The target is the co-chaperonin GroES from Cyanophyceae.

Target sequence: MAISLNSSTVIQPFGDLIFIKMVVPKDKTDNGIFLPASVQEKPQVGEITAIGPGKFRKNGSRQQADVKVGDKVLYSMYGGTEIHLGNEDYILIAEKDVLAIVG

Starting minibinder sequence: SEKERDARLFKKYLKINKQPLINALKKSKSDGEKELYIVMFRRIFKQIVEDYGPKPMTDEEINKEAAKIVKKILKDLGIKLDVDLLELLRANQ

The two are predicted to dock like this:
Amino acid sequence: MAISLNSSTVIQPFGDLIFIKMVVPKDKTDNGIFLPASVQEKPQVGEITAIGPGKFRKNGSRQQADVKVGDKVLYSMYGGTEIHLGNEDYILIAEKDVLAIVG
Amino acid sequence: SEKERDARLFKKYLKINKQPLINALKKSKSDGEKELYIVMFRRIFKQIVEDYGPKPMTDEEINKEAAKIVKKILKDLGIKLDVDLLELLRANQ
């Protein structure tokens, strides 16, 4: 279930969570016909728009993210939370679900 | 011992991670914003349980305990949120 927010909403993720602007695959139909489940689990590309402060290590320090705002990344949608922010789609994932930085 | 250290860290990090939720709920302008921060808290709570908790918990047990914590926070803040917290967390686990 997607969460709908005003387009002016500013999101600051907690812990190791990351906010990504989704890039919808071109071959998804304009009529909103959903792709098969196996396609929905494929890695996706998106742009990081916000990063949490990092999870705490046992020594009390924060584990900093290996990515930064503005990075285009390949990520897993599995377990992510979709957010509708105005007319655009975003997803909230954990840093571990970022698979690669892409150019 | 390692178990005693993990118990201390569980309590410490749970307390520390409640505060960002409290702050976010106080600042939120819409129910949708509040729901998003509640979903974020559940994910961080699961991480704390996995890393430092005294025993493994199922996703349903995590949902129930997170909902209890959030319900108390909302009550203490005087915030009304017309949503079934447990169902919200089940839909976004």
């Amino acid at each position: 279930m997607a969460i709908s927010l005003n387009s002016s909403t500013v999101i600051q993720p907690f812990g190791d969570l990351i906010f990504i602007k989704m890039v919808v695959p071109k071959d998804k139909t304009d009529n909103g016909i959903f792709l098969p489940a196996s396609v929905q689990e494929k890695p996706q590309v998106g742009e990081i728009t916000a990063i949490g402060p990092g999870k705490f290590r046992k020594n009390g320090s924060r584990q900093q993210a290996d990515v930064k705002v503005g990075d285009k990344v390949l990520y897993s949608m599995y377990g992510g939370t979709e957010i509708h922010l105005g007319n655009e789609d975003y997803i909230l994932i954990a840093e571990k679900d970022v698979l690669a930085i892409v150019g | 011992s390692e178990k005693e250290r993990d118990a201390r860290l569980f309590k410490k990090y749970l307390k520390i991670n409640k505060q960002p939720l409290i702050n976010a709920l106080k600042k939120s302008k819409s129910d949708g914003e509040k729901e998003l921060y509640i979903v974020m808290f559940r994910r961080i709570f699961k991480q704390i349980v996995e890393d430092y908790g005294p025993k493994p918990m199922t996703d349903e047990e995590i949902n129930k305990e997170a909902a209890k914590i959030v319900k108390k926070i909302l009550k203490d803040l005087g915030i009304k949120l017309d949503v079934d917290l447990l169902e919200l967390l089940r839909a976004n686990q």

All structures and binding effects described here are model predictions, and experiments might show something different.

The first step, Y52F in helix 2 of the binder, left predicted affinity about the same. Phenylalanine packed against target K58 as tyrosine had, suggesting that the ring was enough for this contact. Elsewhere, binder Y13, E33 and Y37 gained hydrogen bonds to the target without a net benefit, and the starting design was kept.

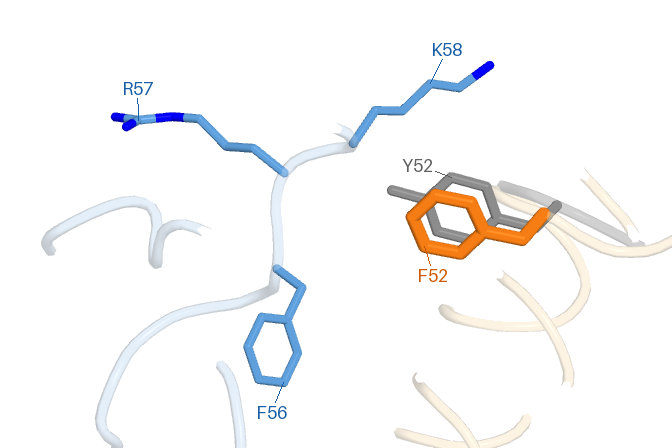
Y52F beside target F56, R57 and K58, with the old side chain in gray, the new one in orange and target residues in blue. Dashes in these pictures mark polar contacts in a single prediction; the description keeps to bonds found in a majority of the models.

G32F, also in helix 2, had a strongly negative predicted effect. Glycine had only grazed target I3, S4 and L5, and with phenylalanine the model could not place the binder reliably. A large ring probably did not fit where the helix passed this target strand.

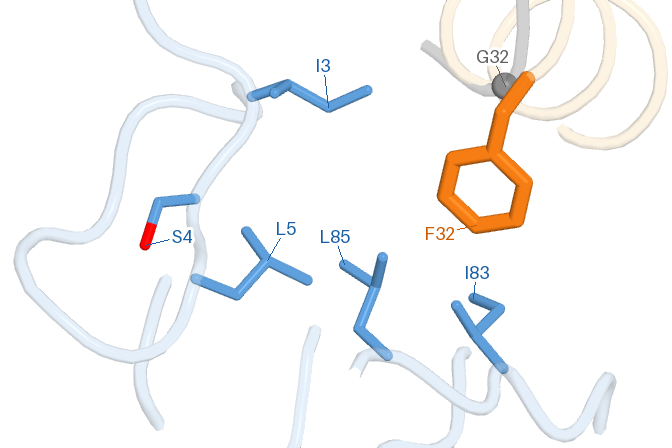
G32F with target I3, S4, L5, I83 and L85.

M40Q, in the middle of helix 2, was computed to be unfavorable. Methionine had packed against target P13, F14, L17 and L92, whereas the variant had no dependable binding pose. Glutamine is similar in length, so the likely problem was its polar amide, which is costly to bury among nonpolar side chains without hydrogen-bond partners.

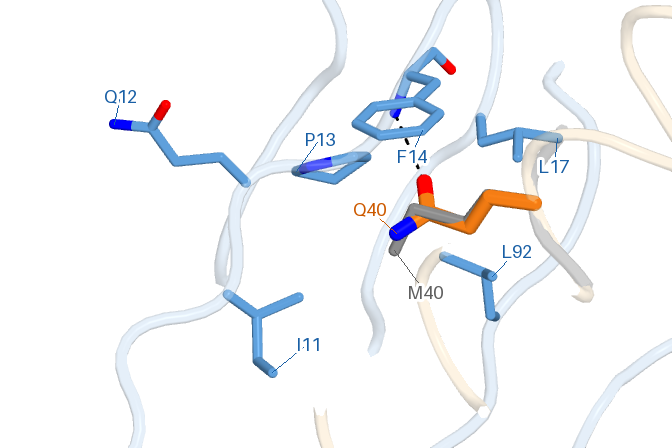
M40Q among target I11, Q12, P13, F14, L17 and L92.

With Y37L, one turn earlier in the helix, predicted affinity was much lower. Tyrosine had rested against target F14, and replacing it left the binder's placement uncertain. Leucine is hydrophobic too, but its shorter, branched side chain may have been a poor substitute for a flat aromatic ring.

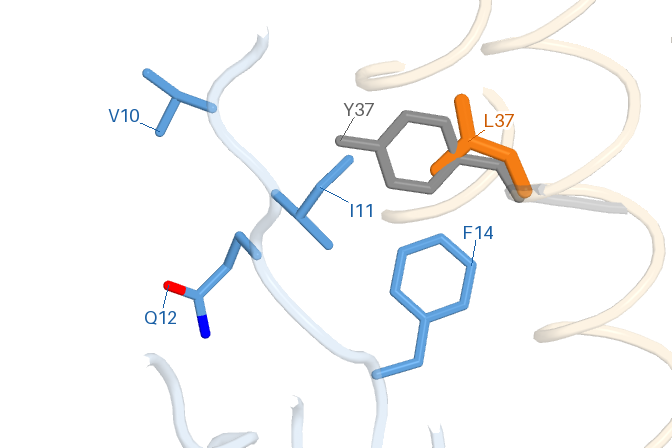
Y37L laid onto the earlier design's pose, with target V10, I11, Q12 and F14.

G32A was about level with the starting design by the score and was not retained. Like glycine, alanine made only glancing contact with target I3, S4 and L5. Binder I44 gained packing on target G15, while binder L21 and A24 lost theirs on target F14. Taken with G32F, this suggested room for a methyl group but not a ring.

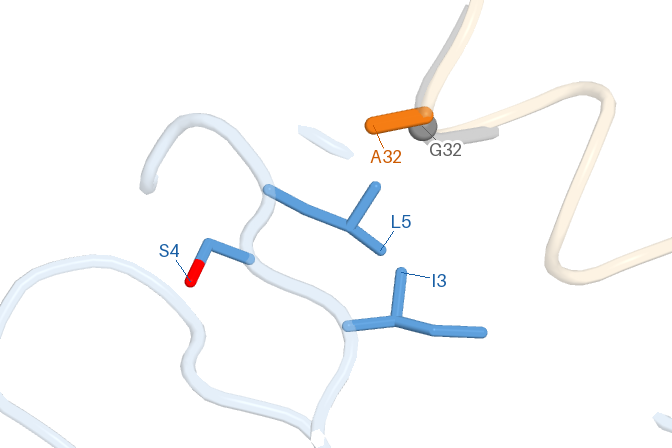
G32A next to target I3, S4 and L5.

The predicted effect of L36K, in helix 2, was strongly negative. Leucine had nestled against target I3, I11 and I83, and the lysine variant yielded no trustworthy pose. Burying a charge among these isoleucines would mean stripping it of water with little in return, a plausible cause of the loss.

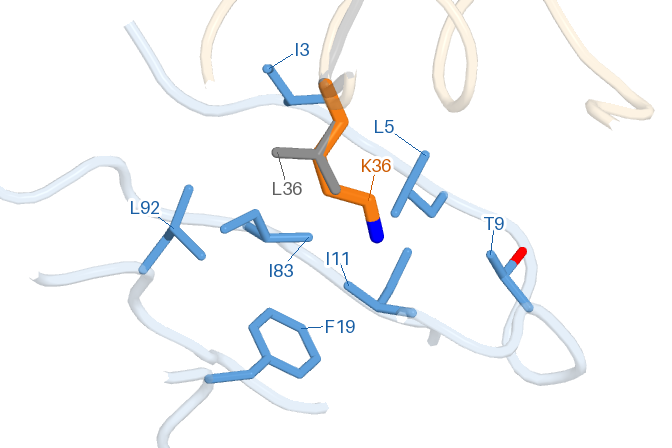
L36K laid onto the earlier design's pose, with target I3, L5, T9, I11, F19, I83 and L92.

Q47E, farther along helix 2, was computed to be favorable. Glutamine had hydrogen-bonded to target D16 and packed against target K55. Glutamate kept neither contact and put a negative charge near D16, which would ordinarily be repulsive. The nearby positive charge of target K55 may have compensated, but the contacts did not explain the gain. The Q47E variant became the best design so far.

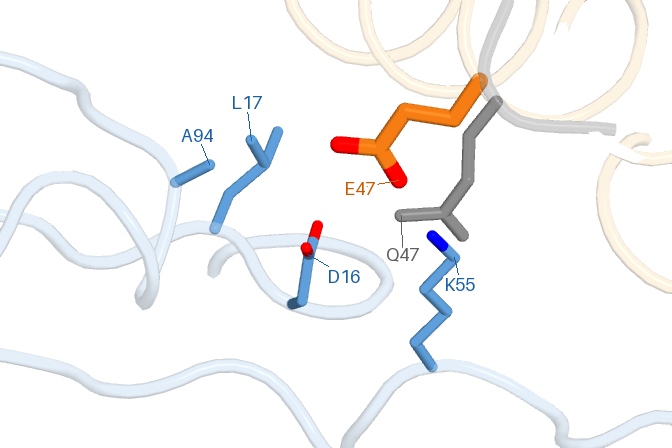
Q47E with target D16, L17, K55 and A94.

Adding N92H, in helix 4 near the binder's C-terminus, gave higher predicted affinity. Asparagine had packed only against target T81. Histidine kept that contact and also reached target M1 and I3, so its larger, flat ring probably helped by covering more of the target's N-terminal segment. Q47E/N92H was carried forward as the best design so far.

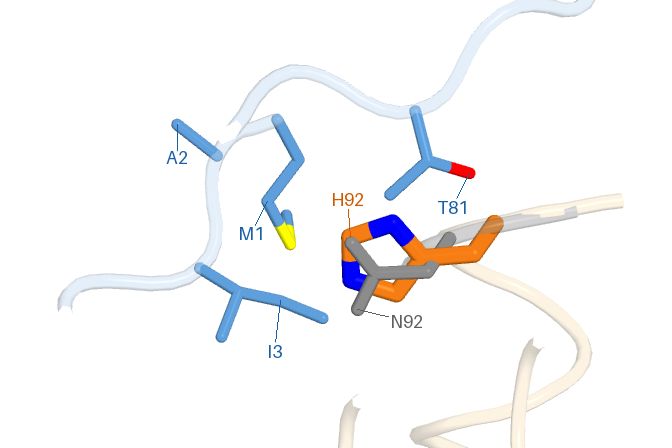
N92H with target M1, A2, I3 and T81.

P20A, in helix 1, was far inferior to that design by the score. Alanine still touched target F14, as proline had. Binder Y52 gained a hydrogen bond to the backbone of target F56, while binder Y13 lost one to the backbone of target G60. This exchange hardly accounted for so large a drop. Proline may have offered F14 a better surface, or shaped the helix in a way alanine could not.

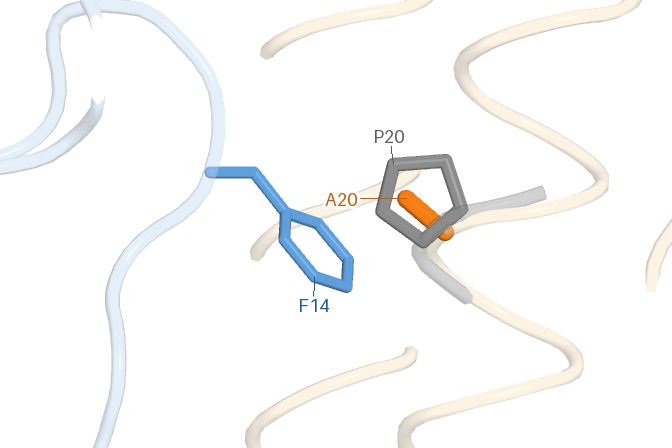
P20A beside target F14.

K55R, in a loop of the binder, had an essentially neutral predicted effect. Neither lysine nor arginine made a lasting contact with the target. A swap that preserves charge away from the interface would be expected to matter little, and the lysine stayed.

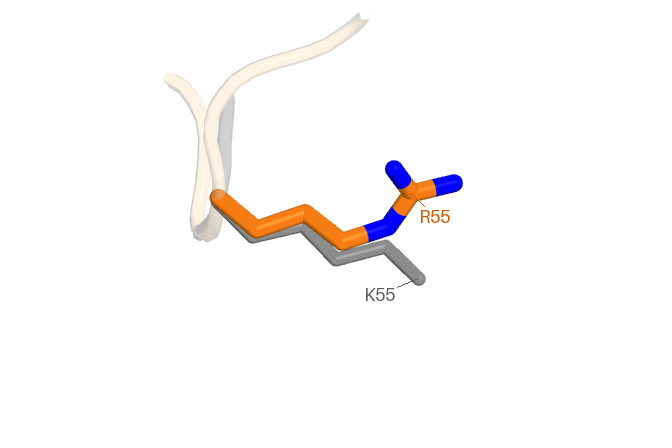
Binder mutation K55R, with no target residue close enough to be drawn.

Predicted affinity was lower with I44Q in helix 2. Isoleucine had packed against target F14 and L17. Glutamine kept F14 and formed a hydrogen bond to target D16, but it gave up L17, and binder L21 and A24 also lost contact with F14. The new hydrogen bond apparently did not repay the lost nonpolar packing.

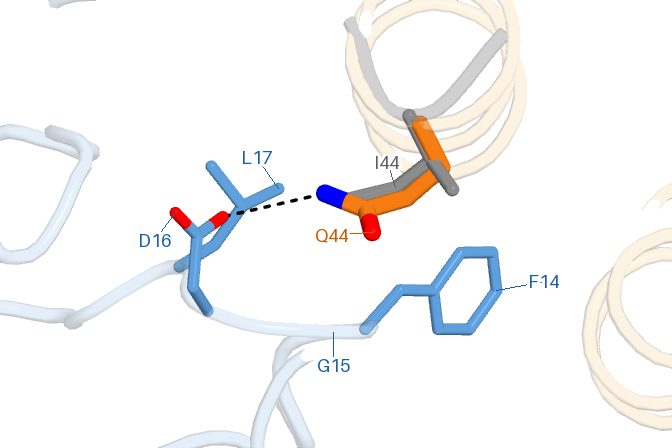
I44Q with target F14, G15, D16 and L17.

Y37M was computed to be unfavorable, though less so than Y37L had been in the starting design. Methionine preserved tyrosine's contact with target F14, and binder E33 gained a hydrogen bond to target T9. Since both aliphatic replacements fared worse, this position seemed to need something more specific than hydrophobicity, perhaps tyrosine's ring or its hydroxyl.

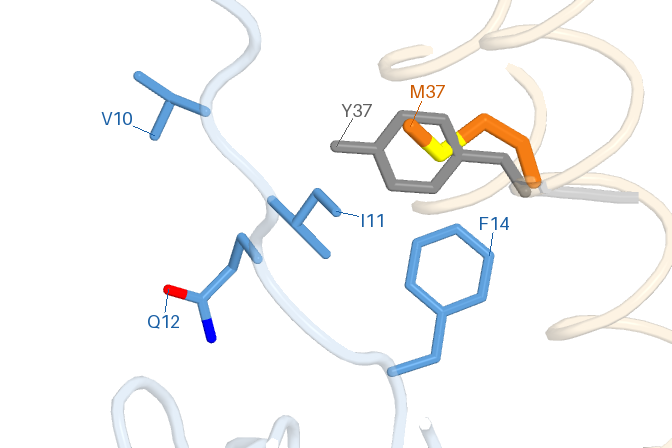
Y37M with target V10, I11, Q12 and F14.

For L21F, in helix 1, the predicted effect was strongly negative. Both leucine and phenylalanine packed against target F14, so the contacts offered no clear explanation. One possibility is that the bulkier, more rigid ring fitted poorly among the binder side chains already surrounding F14.

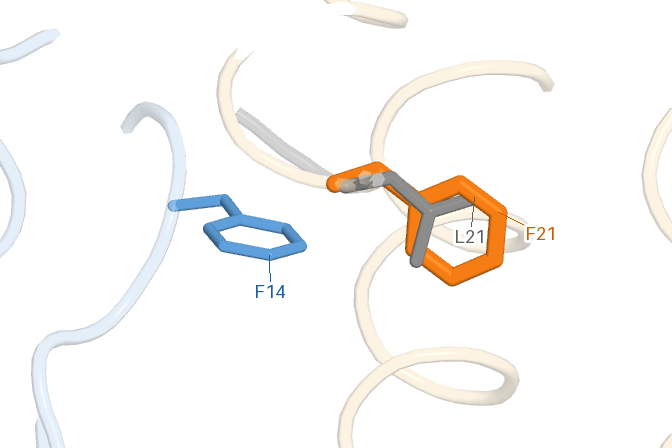
L21F beside target F14.

I44W brought much lower predicted affinity. Tryptophan packed against target F56, abandoning isoleucine's partners, target F14 and L17. Binder A24 also lost contact with F14 and binder H92 with target T81, although binder Y52 gained a hydrogen bond to the F56 backbone. Together with I44Q, this suggested that the site suited a compact nonpolar side chain able to meet both F14 and L17.

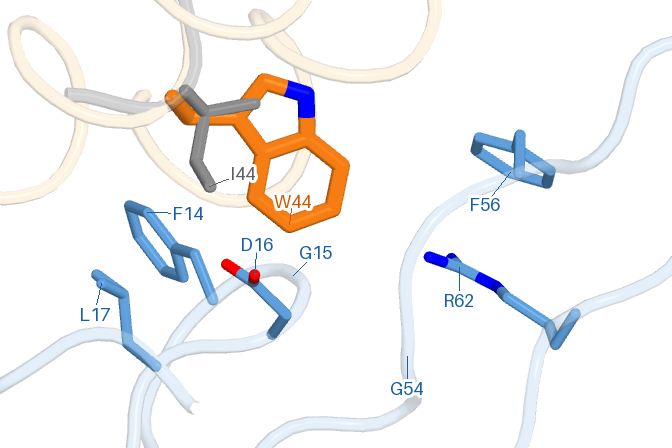
I44W with target F14, G15, D16, L17, G54, F56 and R62.

N17T, in helix 1, was superior to the best design so far by the score. Threonine only brushed target F56, just as asparagine had, and the differences lay elsewhere. Binder Y37 gained packing on target I11, binder I44 on target G15 and binder I48 on target F56, while binder A24 lost contact with target F14. The benefit was probably indirect, perhaps from a small shift in how the helices sat on the target. Later steps built on Q47E/N92H/N17T.

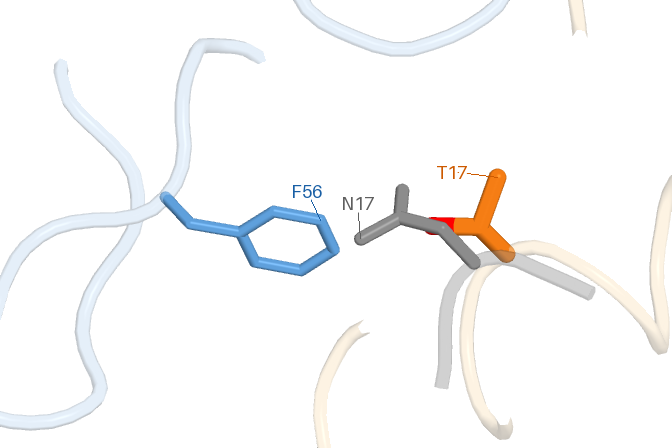
N17T near target F56.

D6N, near the start of helix 1, left predicted affinity essentially unchanged and was set aside. Aspartate had formed a salt bridge with target K58, which asparagine scarcely touched. At the same time, the positive charge of binder R5 was no longer close to K58. The lost attraction and the relieved repulsion may have cancelled, or both may have been weak, as exposed charge interactions often are.

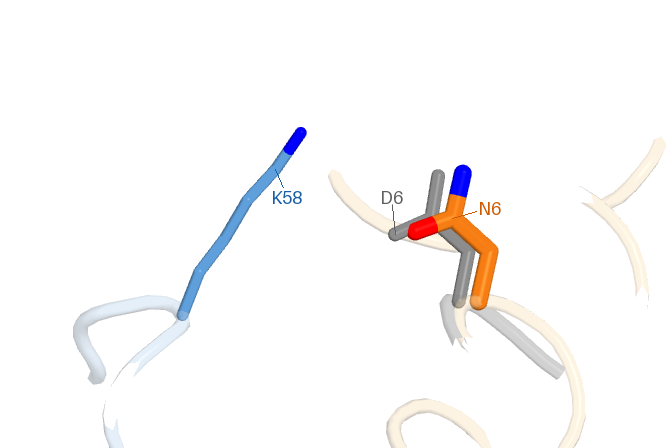
D6N near target K58.

The neighboring mutation R5L was computed to be neutral as well. Arginine had placed a like charge near target K58, whereas leucine had no persistent contact with the target. Removing the apparent repulsion brought no clear benefit, which suggested that it had cost little. The arginine remained.

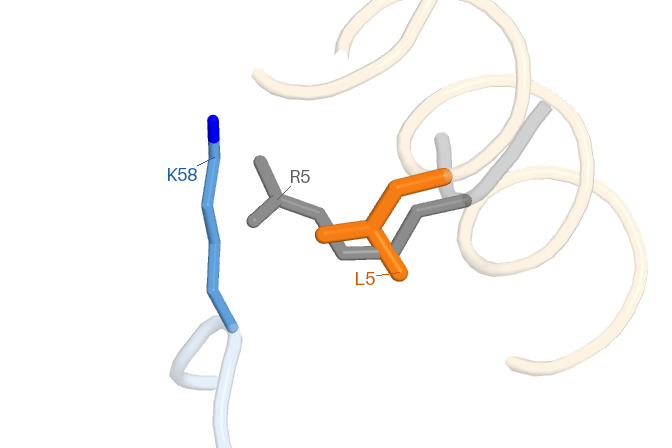
R5L near target K58.

E47I, in helix 2, was computed to be highly unfavorable. Isoleucine removed the like charge beside target D16 and packed against target K55, but binder D51 lost its salt bridge to that lysine. Both glutamine and glutamate had served better here, so this charged patch seemed to prefer a polar side chain. The branched hydrophobic group may also have drawn K55 away from its partner.

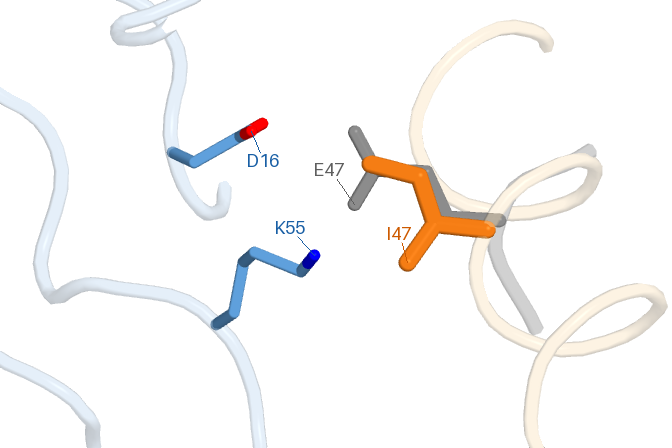
E47I with target D16 and K55.

E33T, early in helix 2, made no appreciable difference to predicted affinity and was not adopted. Threonine packed against target T9 as glutamate had. This contact apparently required neither a negative charge nor a long side chain.

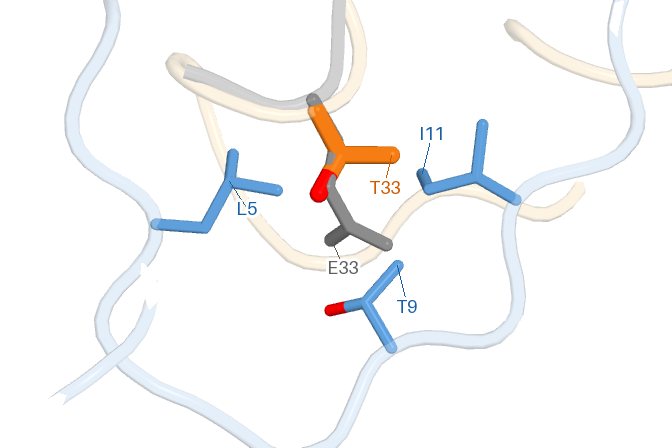
E33T with target L5, T9 and I11.

The best design overall was N17T/Q47E/N92H, which had a confidently modelled interface and was far superior to the starting design by the score.

Final sequence: SEKERDARLFKKYLKITKQPLINALKKSKSDGEKELYIVMFRRIFKEIVEDYGPKPMTDEEINKEAAKIVKKILKDLGIKLDVDLLELLRAHQ

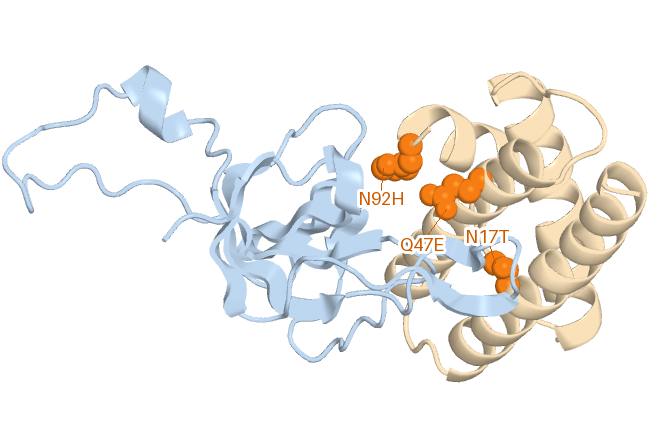
The whole final complex, with the target in pale blue, the binder in pale orange and the side chains that differ from the start as orange spheres.

Across these steps, the predictions favored a closely fitted nonpolar core, carried mainly by helix 2. Binder L36 lay against target I3, I11 and I83, binder M40 against target P13, F14, L17 and L92, and binder I44 against target F14, G15 and L17. Aliphatic side chains suited all three positions. Target F14 was also met by binder P20, L21 and Y37, where proline, leucine and tyrosine were each preferred to the replacements tried. In the final model, Y37 additionally packed on target I11 and hydrogen-bonded to the backbone of target Q12, a bond that neither leucine nor methionine could make with its side chain.

Around this core, the predictions favored a small residue at binder position 32, threonine at 17, and histidine at 92 to cover target M1, I3 and T81. Position 47 did best with glutamate despite the nearby target D16, alongside the salt bridge from binder D51 to target K55. Binder Y13, I16 and I48 packed on target F56, and binder R43 hydrogen-bonded to the backbone of target G79 and L92, though none of these binder residues was varied. Binder positions 5, 6, 33, 52 and 55 tolerated the changes tried.

The changes to avoid, by these predictions, were a charge at binder position 36, a polar amide at 40 or 44, a bulky ring at 21, 32 or 44, a branched hydrophobic side chain at 47, and the loss of proline at 20 or tyrosine at 37.